Side-chain choices in a nanobody against a bacterial L,D-TPase domain

The target was a bacterial L,D-TPase catalytic domain-containing protein: MVVHLSEQKAYFYKGKRLVGESTVSTGKPGFSTPPGRYHVISKDRNHVSSEFGDYVDDYGNIVRSNVDARKDPQPRGTRFDGARMPYCMHFNGGYAMHEGYVPRYAASHGCIRVPKGMAQHFFDASPEGMPVIVRE

The starting binder was a nanobody (VHH) of 119 residues: QVQLVESGGGLVQAGGSLRLSCTASGRDFSNYDMAWFRQAPGKEREFLATVDWLGGTTYYMDSVKGRFTISRDKGKNTVYLQMDSLKPEDTAVYYCTADGIYNPNRVYWGQGTQVTVSS

This is the structural model for those sequences.
Amino acid sequence: MVVHLSEQKAYFYKGKRLVGESTVSTGKPGFSTPPGRYHVISKDRNHVSSEFGDYVDDYGNIVRSNVDARKDPQPRGTRFDGARMPYCMHFNGGYAMHEGYVPRYAASHGCIRVPKGMAQHFFDASPEGMPVIVRE
Amino acid sequence: QVQLVESGGGLVQAGGSLRLSCTASGRDFSNYDMAWFRQAPGKEREFLATVDWLGGTTYYMDSVKGRFTISRDKGKNTVYLQMDSLKPEDTAVYYCTADGIYNPNRVYWGQGTQVTVSS
């Protein structure tokens, strides 16, 4: 798989044959997805983040949204509700590819967001160890 | 209730200016990135500009760069779009958005405000 940061597009290959392409949203300025040659390290179809999410009350109401659990104090009477990151594939430490909101610009905090439908396609077609190339 | 409410739209002559406001309520949006989009009749929705949650970094599409300015007042939970040198092709419904950069499941849209630029 080859991710072109300047285009905000990903190209999926089997050998030398292009078999799929998608728009993506990568890390925004200040949080850029690092260029390099990587591989799929791990896969989790129904990933739930242990770090990013919301604090919710006993009724499920969001008390504080959009939190980093390592930085943001948990309000009394709340629980952490981790963000859902479907079709998650890690390729570089904490950097992953997953289904998410894809505007027409780099908007993430470093991860590669893939649209619904295409995220599943890439996940199902990508074994662990598959090359992930991130370039300009 | 979580709401993003745009205001400041209206009818303006070509070459004129408008300032759009988007006020967020029902939640603290200080840790969200804010953006403006527009949608003209029969066209797909178009991203215009964004400002990060720290209020420092902005990004603009080429079609509006130099004419539009996005800014943010965290104390008022409000984002602005100053639109100068307006053209008839700027006629659209303008939407503000909030994107939760930590939690990618948190994306919110306003109801929109109409901007009409007459020739």

The site spanned strands and loops of the target. It offered charged side chains at K28, D54 and R113, a polar patch at S65 and N66, and rings including F31, F52, Y101, Y105 and H109. Numbering runs sequentially along each chain and follows no antibody scheme. From here on, residues belong to the binder unless marked as the target's. All structures and binding effects were computed, not measured, and may be mistaken. Each candidate was made from the working design, meaning the best so far, and compared with it.

The first candidate, Y to V at position 102 with R to Y at position 106, was predicted to be a weaker binder than the starting design. In CDR3, Y102 had rested against target F52, N66, V67, D68 and H109, while R106 formed a salt bridge with target D54. Losing a broad ring and a positive charge could both have mattered, but the candidate could not be placed reliably on the target, so its contacts were unknown. It was set aside.

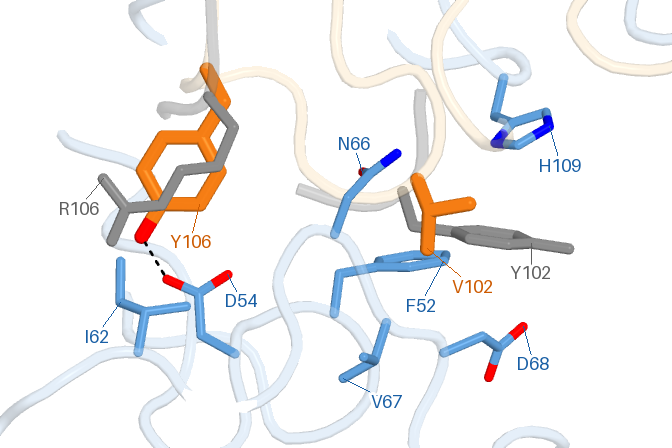
Y to V at position 102 and R to Y at position 106, with old side chains gray, new ones orange, and target residues including F52, D54 and N66 blue. Dashes in these pictures mark polar contacts in a single prediction; the text follows the consensus of the predictions, so the two can differ.

With N to I at position 31, the predicted hold on the target was looser than the working design's. This CDR1 asparagine had hydrogen-bonded to the backbone of target S65 and N66. Isoleucine, which has no polar side-chain atoms, kept only the bond from its own backbone to target N66. The missing amide probably explained the loss, and N31 stayed.

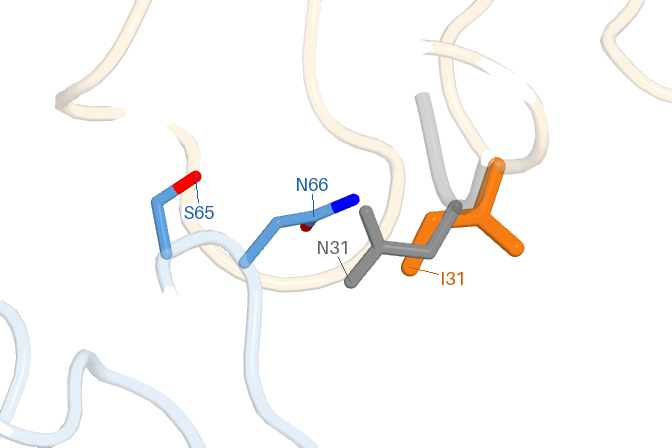
N to I at position 31, beside target S65 and N66.

Together, W to F at position 53 and N to T at position 103 greatly strengthened the modelled interaction. In CDR2, tryptophan had only grazed target K28, whereas phenylalanine settled against target H109. D33 also gained a hydrogen bond and packing with that histidine, and T50 a hydrogen bond to target K28. In CDR3, threonine gave up hydrogen bonds to target D54 and N66 and touched only target A83. A better fit around the histidine may have outweighed those losses, although neither substitution was tested alone. This became the working design.

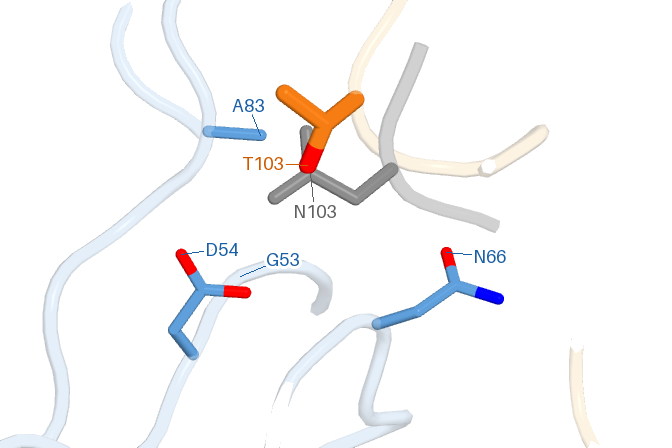
N to T at position 103, with target G53, D54, N66 and A83.

For A to Y at position 35 with L to W at position 54, the prediction was sharply reduced binding. In CDR1, Y35 leaned on target Y105, which alanine had hardly reached. In CDR2, W54 kept leucine's contact with target F31 but lost target H109, and the packing of D33 on that histidine also disappeared. Extra bulk at either position may have displaced its neighbours, and neither substitution was kept.

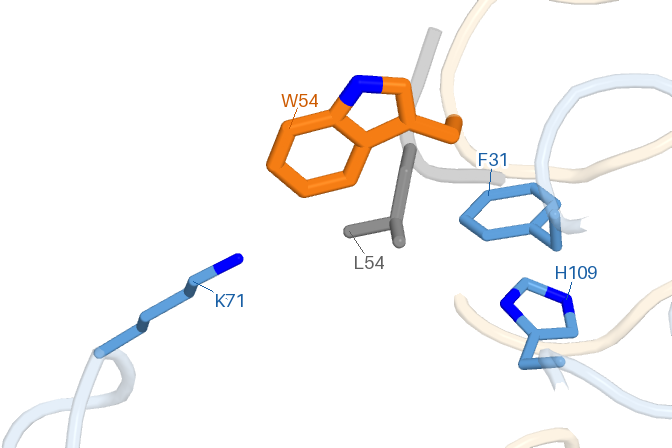
L to W at position 54, with target F31, K71 and H109.

With L to Y at position 54 and Y to G at position 59, binding was expected to be poorer. Y54 touched target F31 and H109 as leucine had, but glycine left nothing to replace the ring of Y59 against target P29. That gap was a plausible cause, though the two CDR2 substitutions were not separated. The working design stood.

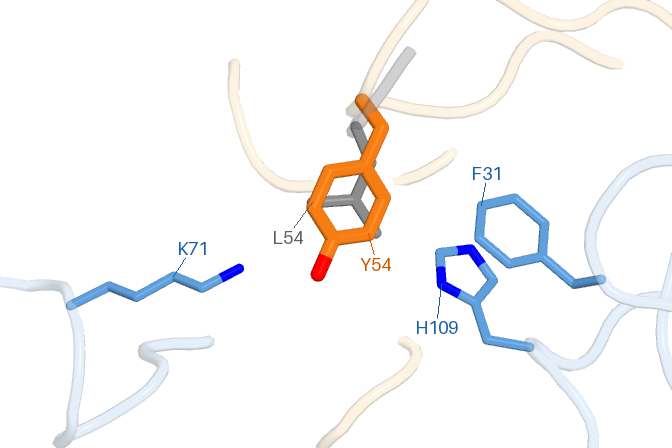
L to Y at position 54, near target F31, K71 and H109.

The candidate carrying D to T at position 33 was predicted to be a far weaker binder than the working design. This CDR1 aspartate had formed a salt bridge with target K28 while hydrogen-bonding to and packing against target H109. Neutral threonine merely brushed the lysine, and F53 lost the histidine too. D52 took up a salt bridge with target K28, apparently an inadequate replacement, and D33 was retained.

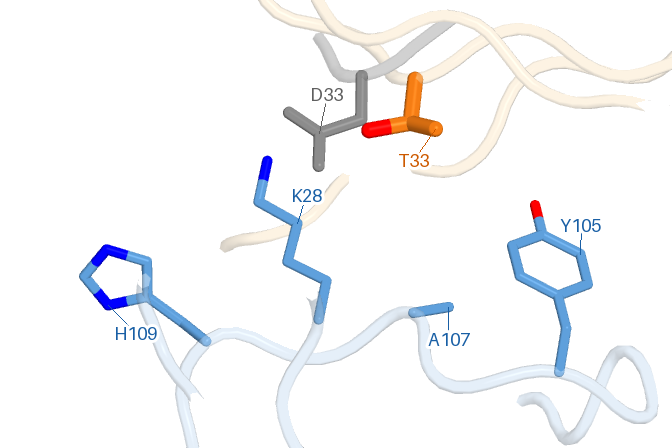
D to T at position 33, with target K28, Y105, A107 and H109.

Judged against the working design, D to Q at position 33 gave a looser computed hold. Glutamine hydrogen-bonded to the backbone of target A107 in place of aspartate's links to target K28 and H109. That bond may have made the loss milder than with threonine, but both results suggested that a short, negatively charged side chain suited this spot. Aspartate again stayed.

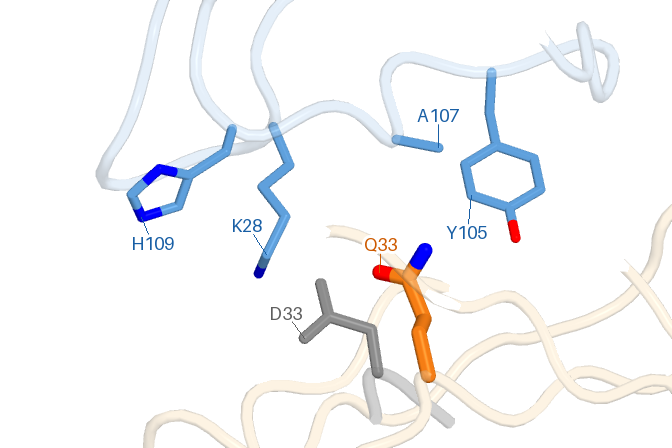
D to Q at position 33, with target K28, Y105, A107 and H109.

The substitution of D to L at position 99 weakened the predicted interaction. Leucine preserved this CDR3 position's packing against target Y101 but could not form its salt bridge with target R113. The backbone of G100 bonded to the arginine instead, while D33 lost target H109. The missing charge pair probably contributed, and the candidate was dropped.

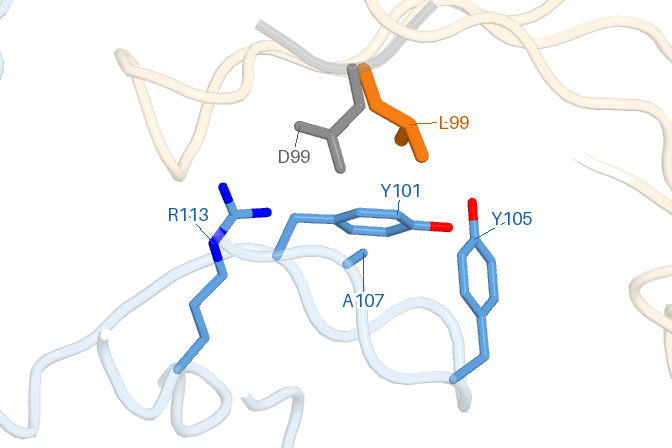
D to L at position 99, with target Y101, Y105, A107 and R113.

Next came Y to S at position 32 with P to G at position 104, and the predicted call was greatly reduced binding. Y32 in CDR1 had hydrogen-bonded to target S65 and lain against target N66. P104 in CDR3 had nestled against target M85 and H98, its backbone bonded to that of target Y101. No dependable bound arrangement emerged for the candidate, so lost surface and a floppier loop remained only possible explanations. Both substitutions were discarded.

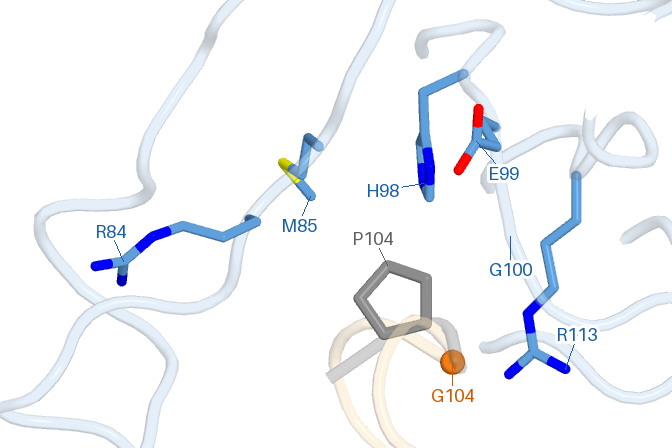
P to G at position 104, among target residues including M85, H98 and R113.

Once T to I at position 50 and Y to F at position 102 were made, binding was expected to be far poorer. In CDR2, I50 touched target Y105 but lacked the hydroxyl that had bonded to target K28. F102 kept most of tyrosine's contacts, exchanging target V67 for target H109, while D33 lost that histidine. Each substitution removed a hydroxyl, so either could have been responsible, and neither was carried forward.

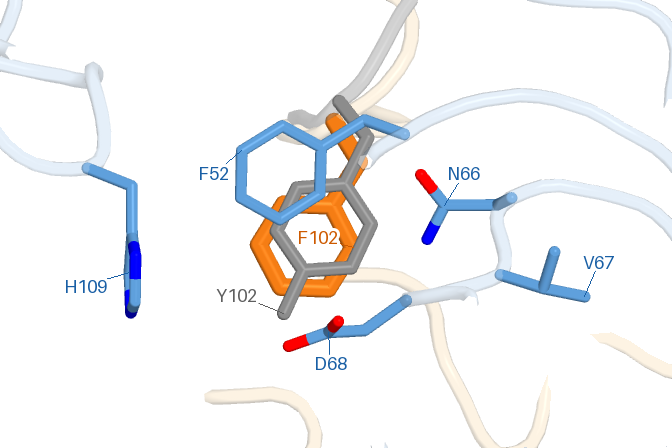
Y to F at position 102, with target F52, N66, V67, D68 and H109.

The candidate with V to F at position 107 was predicted to be a stronger binder than the working design. Valine in this CDR3 position had touched target Y101 alone, whereas phenylalanine reached target P103 as well. Framework W109 gained a hydrogen bond to target Y101, although D99 stopped packing there. Aromatic rings sit well against tyrosine and proline, which probably explained the gain. This became the working design.

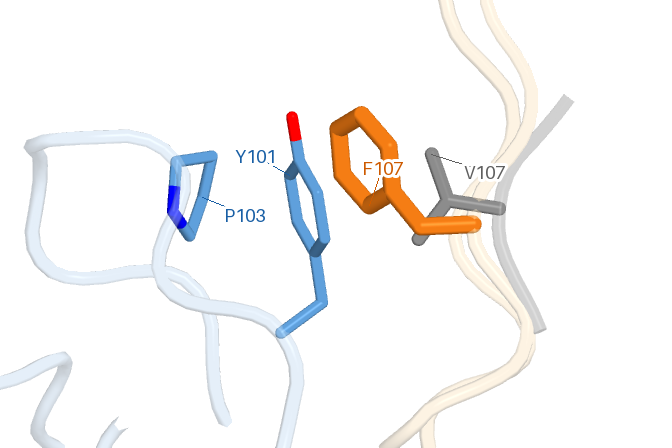
V to F at position 107, beside target Y101 and P103.

Against this new working design, D to N at position 99 gave a much looser modelled hold. Asparagine hydrogen-bonded to target R113 and the backbone of target A107, but the salt bridge was gone, and D33 again lost target H109. Because asparagine nearly matches aspartate in shape, this result, like the leucine one, pointed to a need for charge. D99 remained.

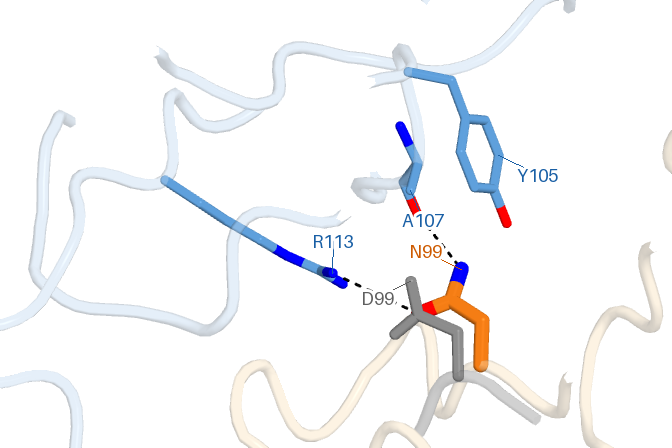
D to N at position 99, with target Y105, A107 and R113.

Combining T to M at position 50 with Y to L at position 59 greatly weakened the computed interaction. Methionine kept threonine's contact with target Y105 but lost its hydrogen bond and packing with target K28. Leucine left target P29 and only skimmed target Y105 and A106. CDR2 thus seemed to lose two footholds on one target loop, and the pair was rejected.

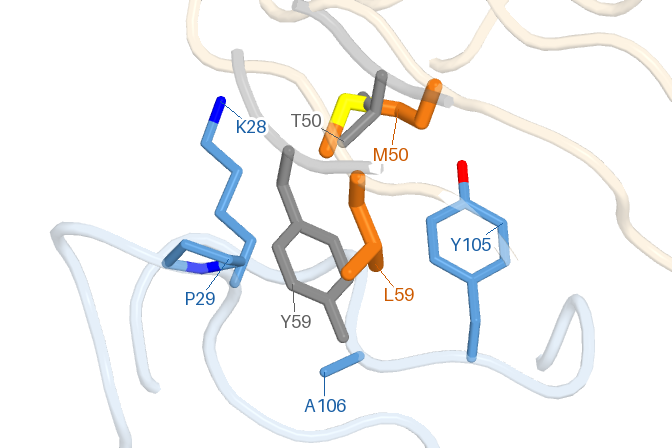
T to M at position 50 and Y to L at position 59, with target K28, P29, Y105 and A106.

For V to L at position 51 with Y to V at position 102, the prediction was a large drop in binding. V51 in CDR2 had scarcely met target K28, and leucine made no lasting contact. V102 kept target F52 and N66 but lost target V67, while T50 let go of target K28. Either the missing ring or a shift in CDR2 could have been costly, and the working design was unchanged.

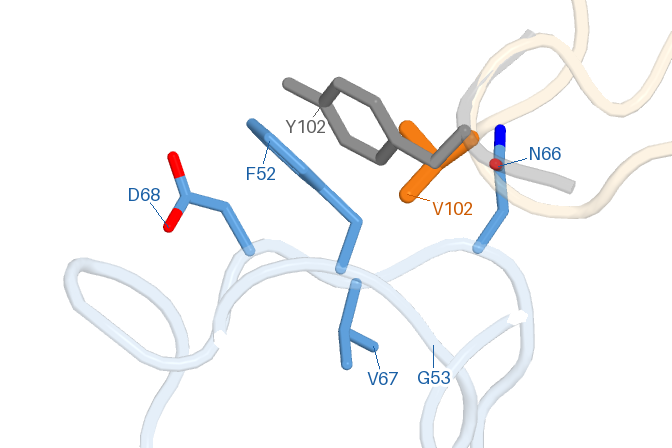
Y to V at position 102, with target F52, G53, N66, V67 and D68.

With I to V at position 101 and T to L at position 103, both in CDR3, binding was expected to be comparable. V101 met target H109 as isoleucine had, and L103 extended beyond target A83 to target G53, D54 and N66. The contacts did not explain why the added packing brought no gain. The pair was not adopted.

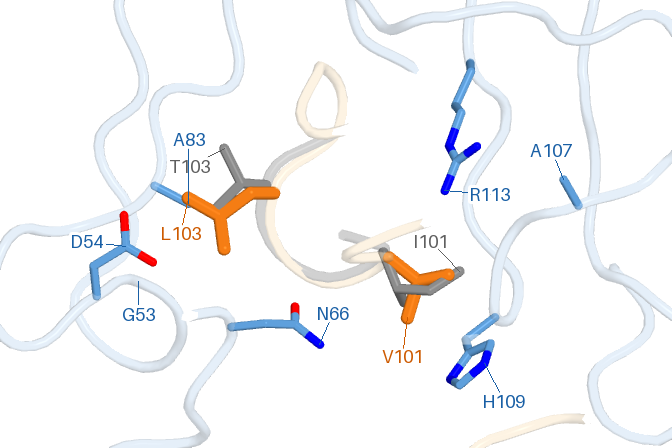
I to V at position 101 and T to L at position 103, with target residues including D54, N66, A83 and H109.

The best design overall carried W to F at position 53, N to T at position 103 and V to F at position 107. It had a confidently modelled interface and was predicted to bind far better than the start.

Its sequence was: QVQLVESGGGLVQAGGSLRLSCTASGRDFSNYDMAWFRQAPGKEREFLATVDFLGGTTYYMDSVKGRFTISRDKGKNTVYLQMDSLKPEDTAVYYCTADGIYTPNRFYWGQGTQVTVSS

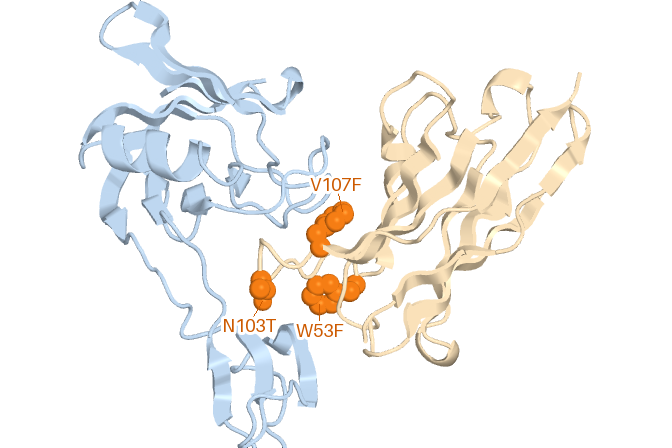
The whole final complex, with the target pale blue, the binder pale orange, and side chains that differ from the start as orange spheres.

Against this target, the predictions favored aspartates at binder positions 33 and 99, facing target K28 and R113, an asparagine at 31 to bond to the target backbone, and a phenylalanine at 107 across target Y101 and P103. Single substitutions supported each of these. They also favored F53, against target H109, together with T103, though leucine at 103 was tolerated alongside V101. Less certainly, since the evidence came from pairs, they favored keeping the hydroxyl of T50, leucine at 54, tyrosines at 32, 59 and 102, proline at 104 and the charge of R106.

The predictions argued against neutralizing either aspartate, trading hydrogen-bonding side chains at 31 or 50 for hydrophobic ones, and enlarging 35 and 54 together. Many candidates with poorer predicted binding disturbed the contacts around target K28 and H109, even from other positions, so the favored approach was to add packing while leaving that network intact.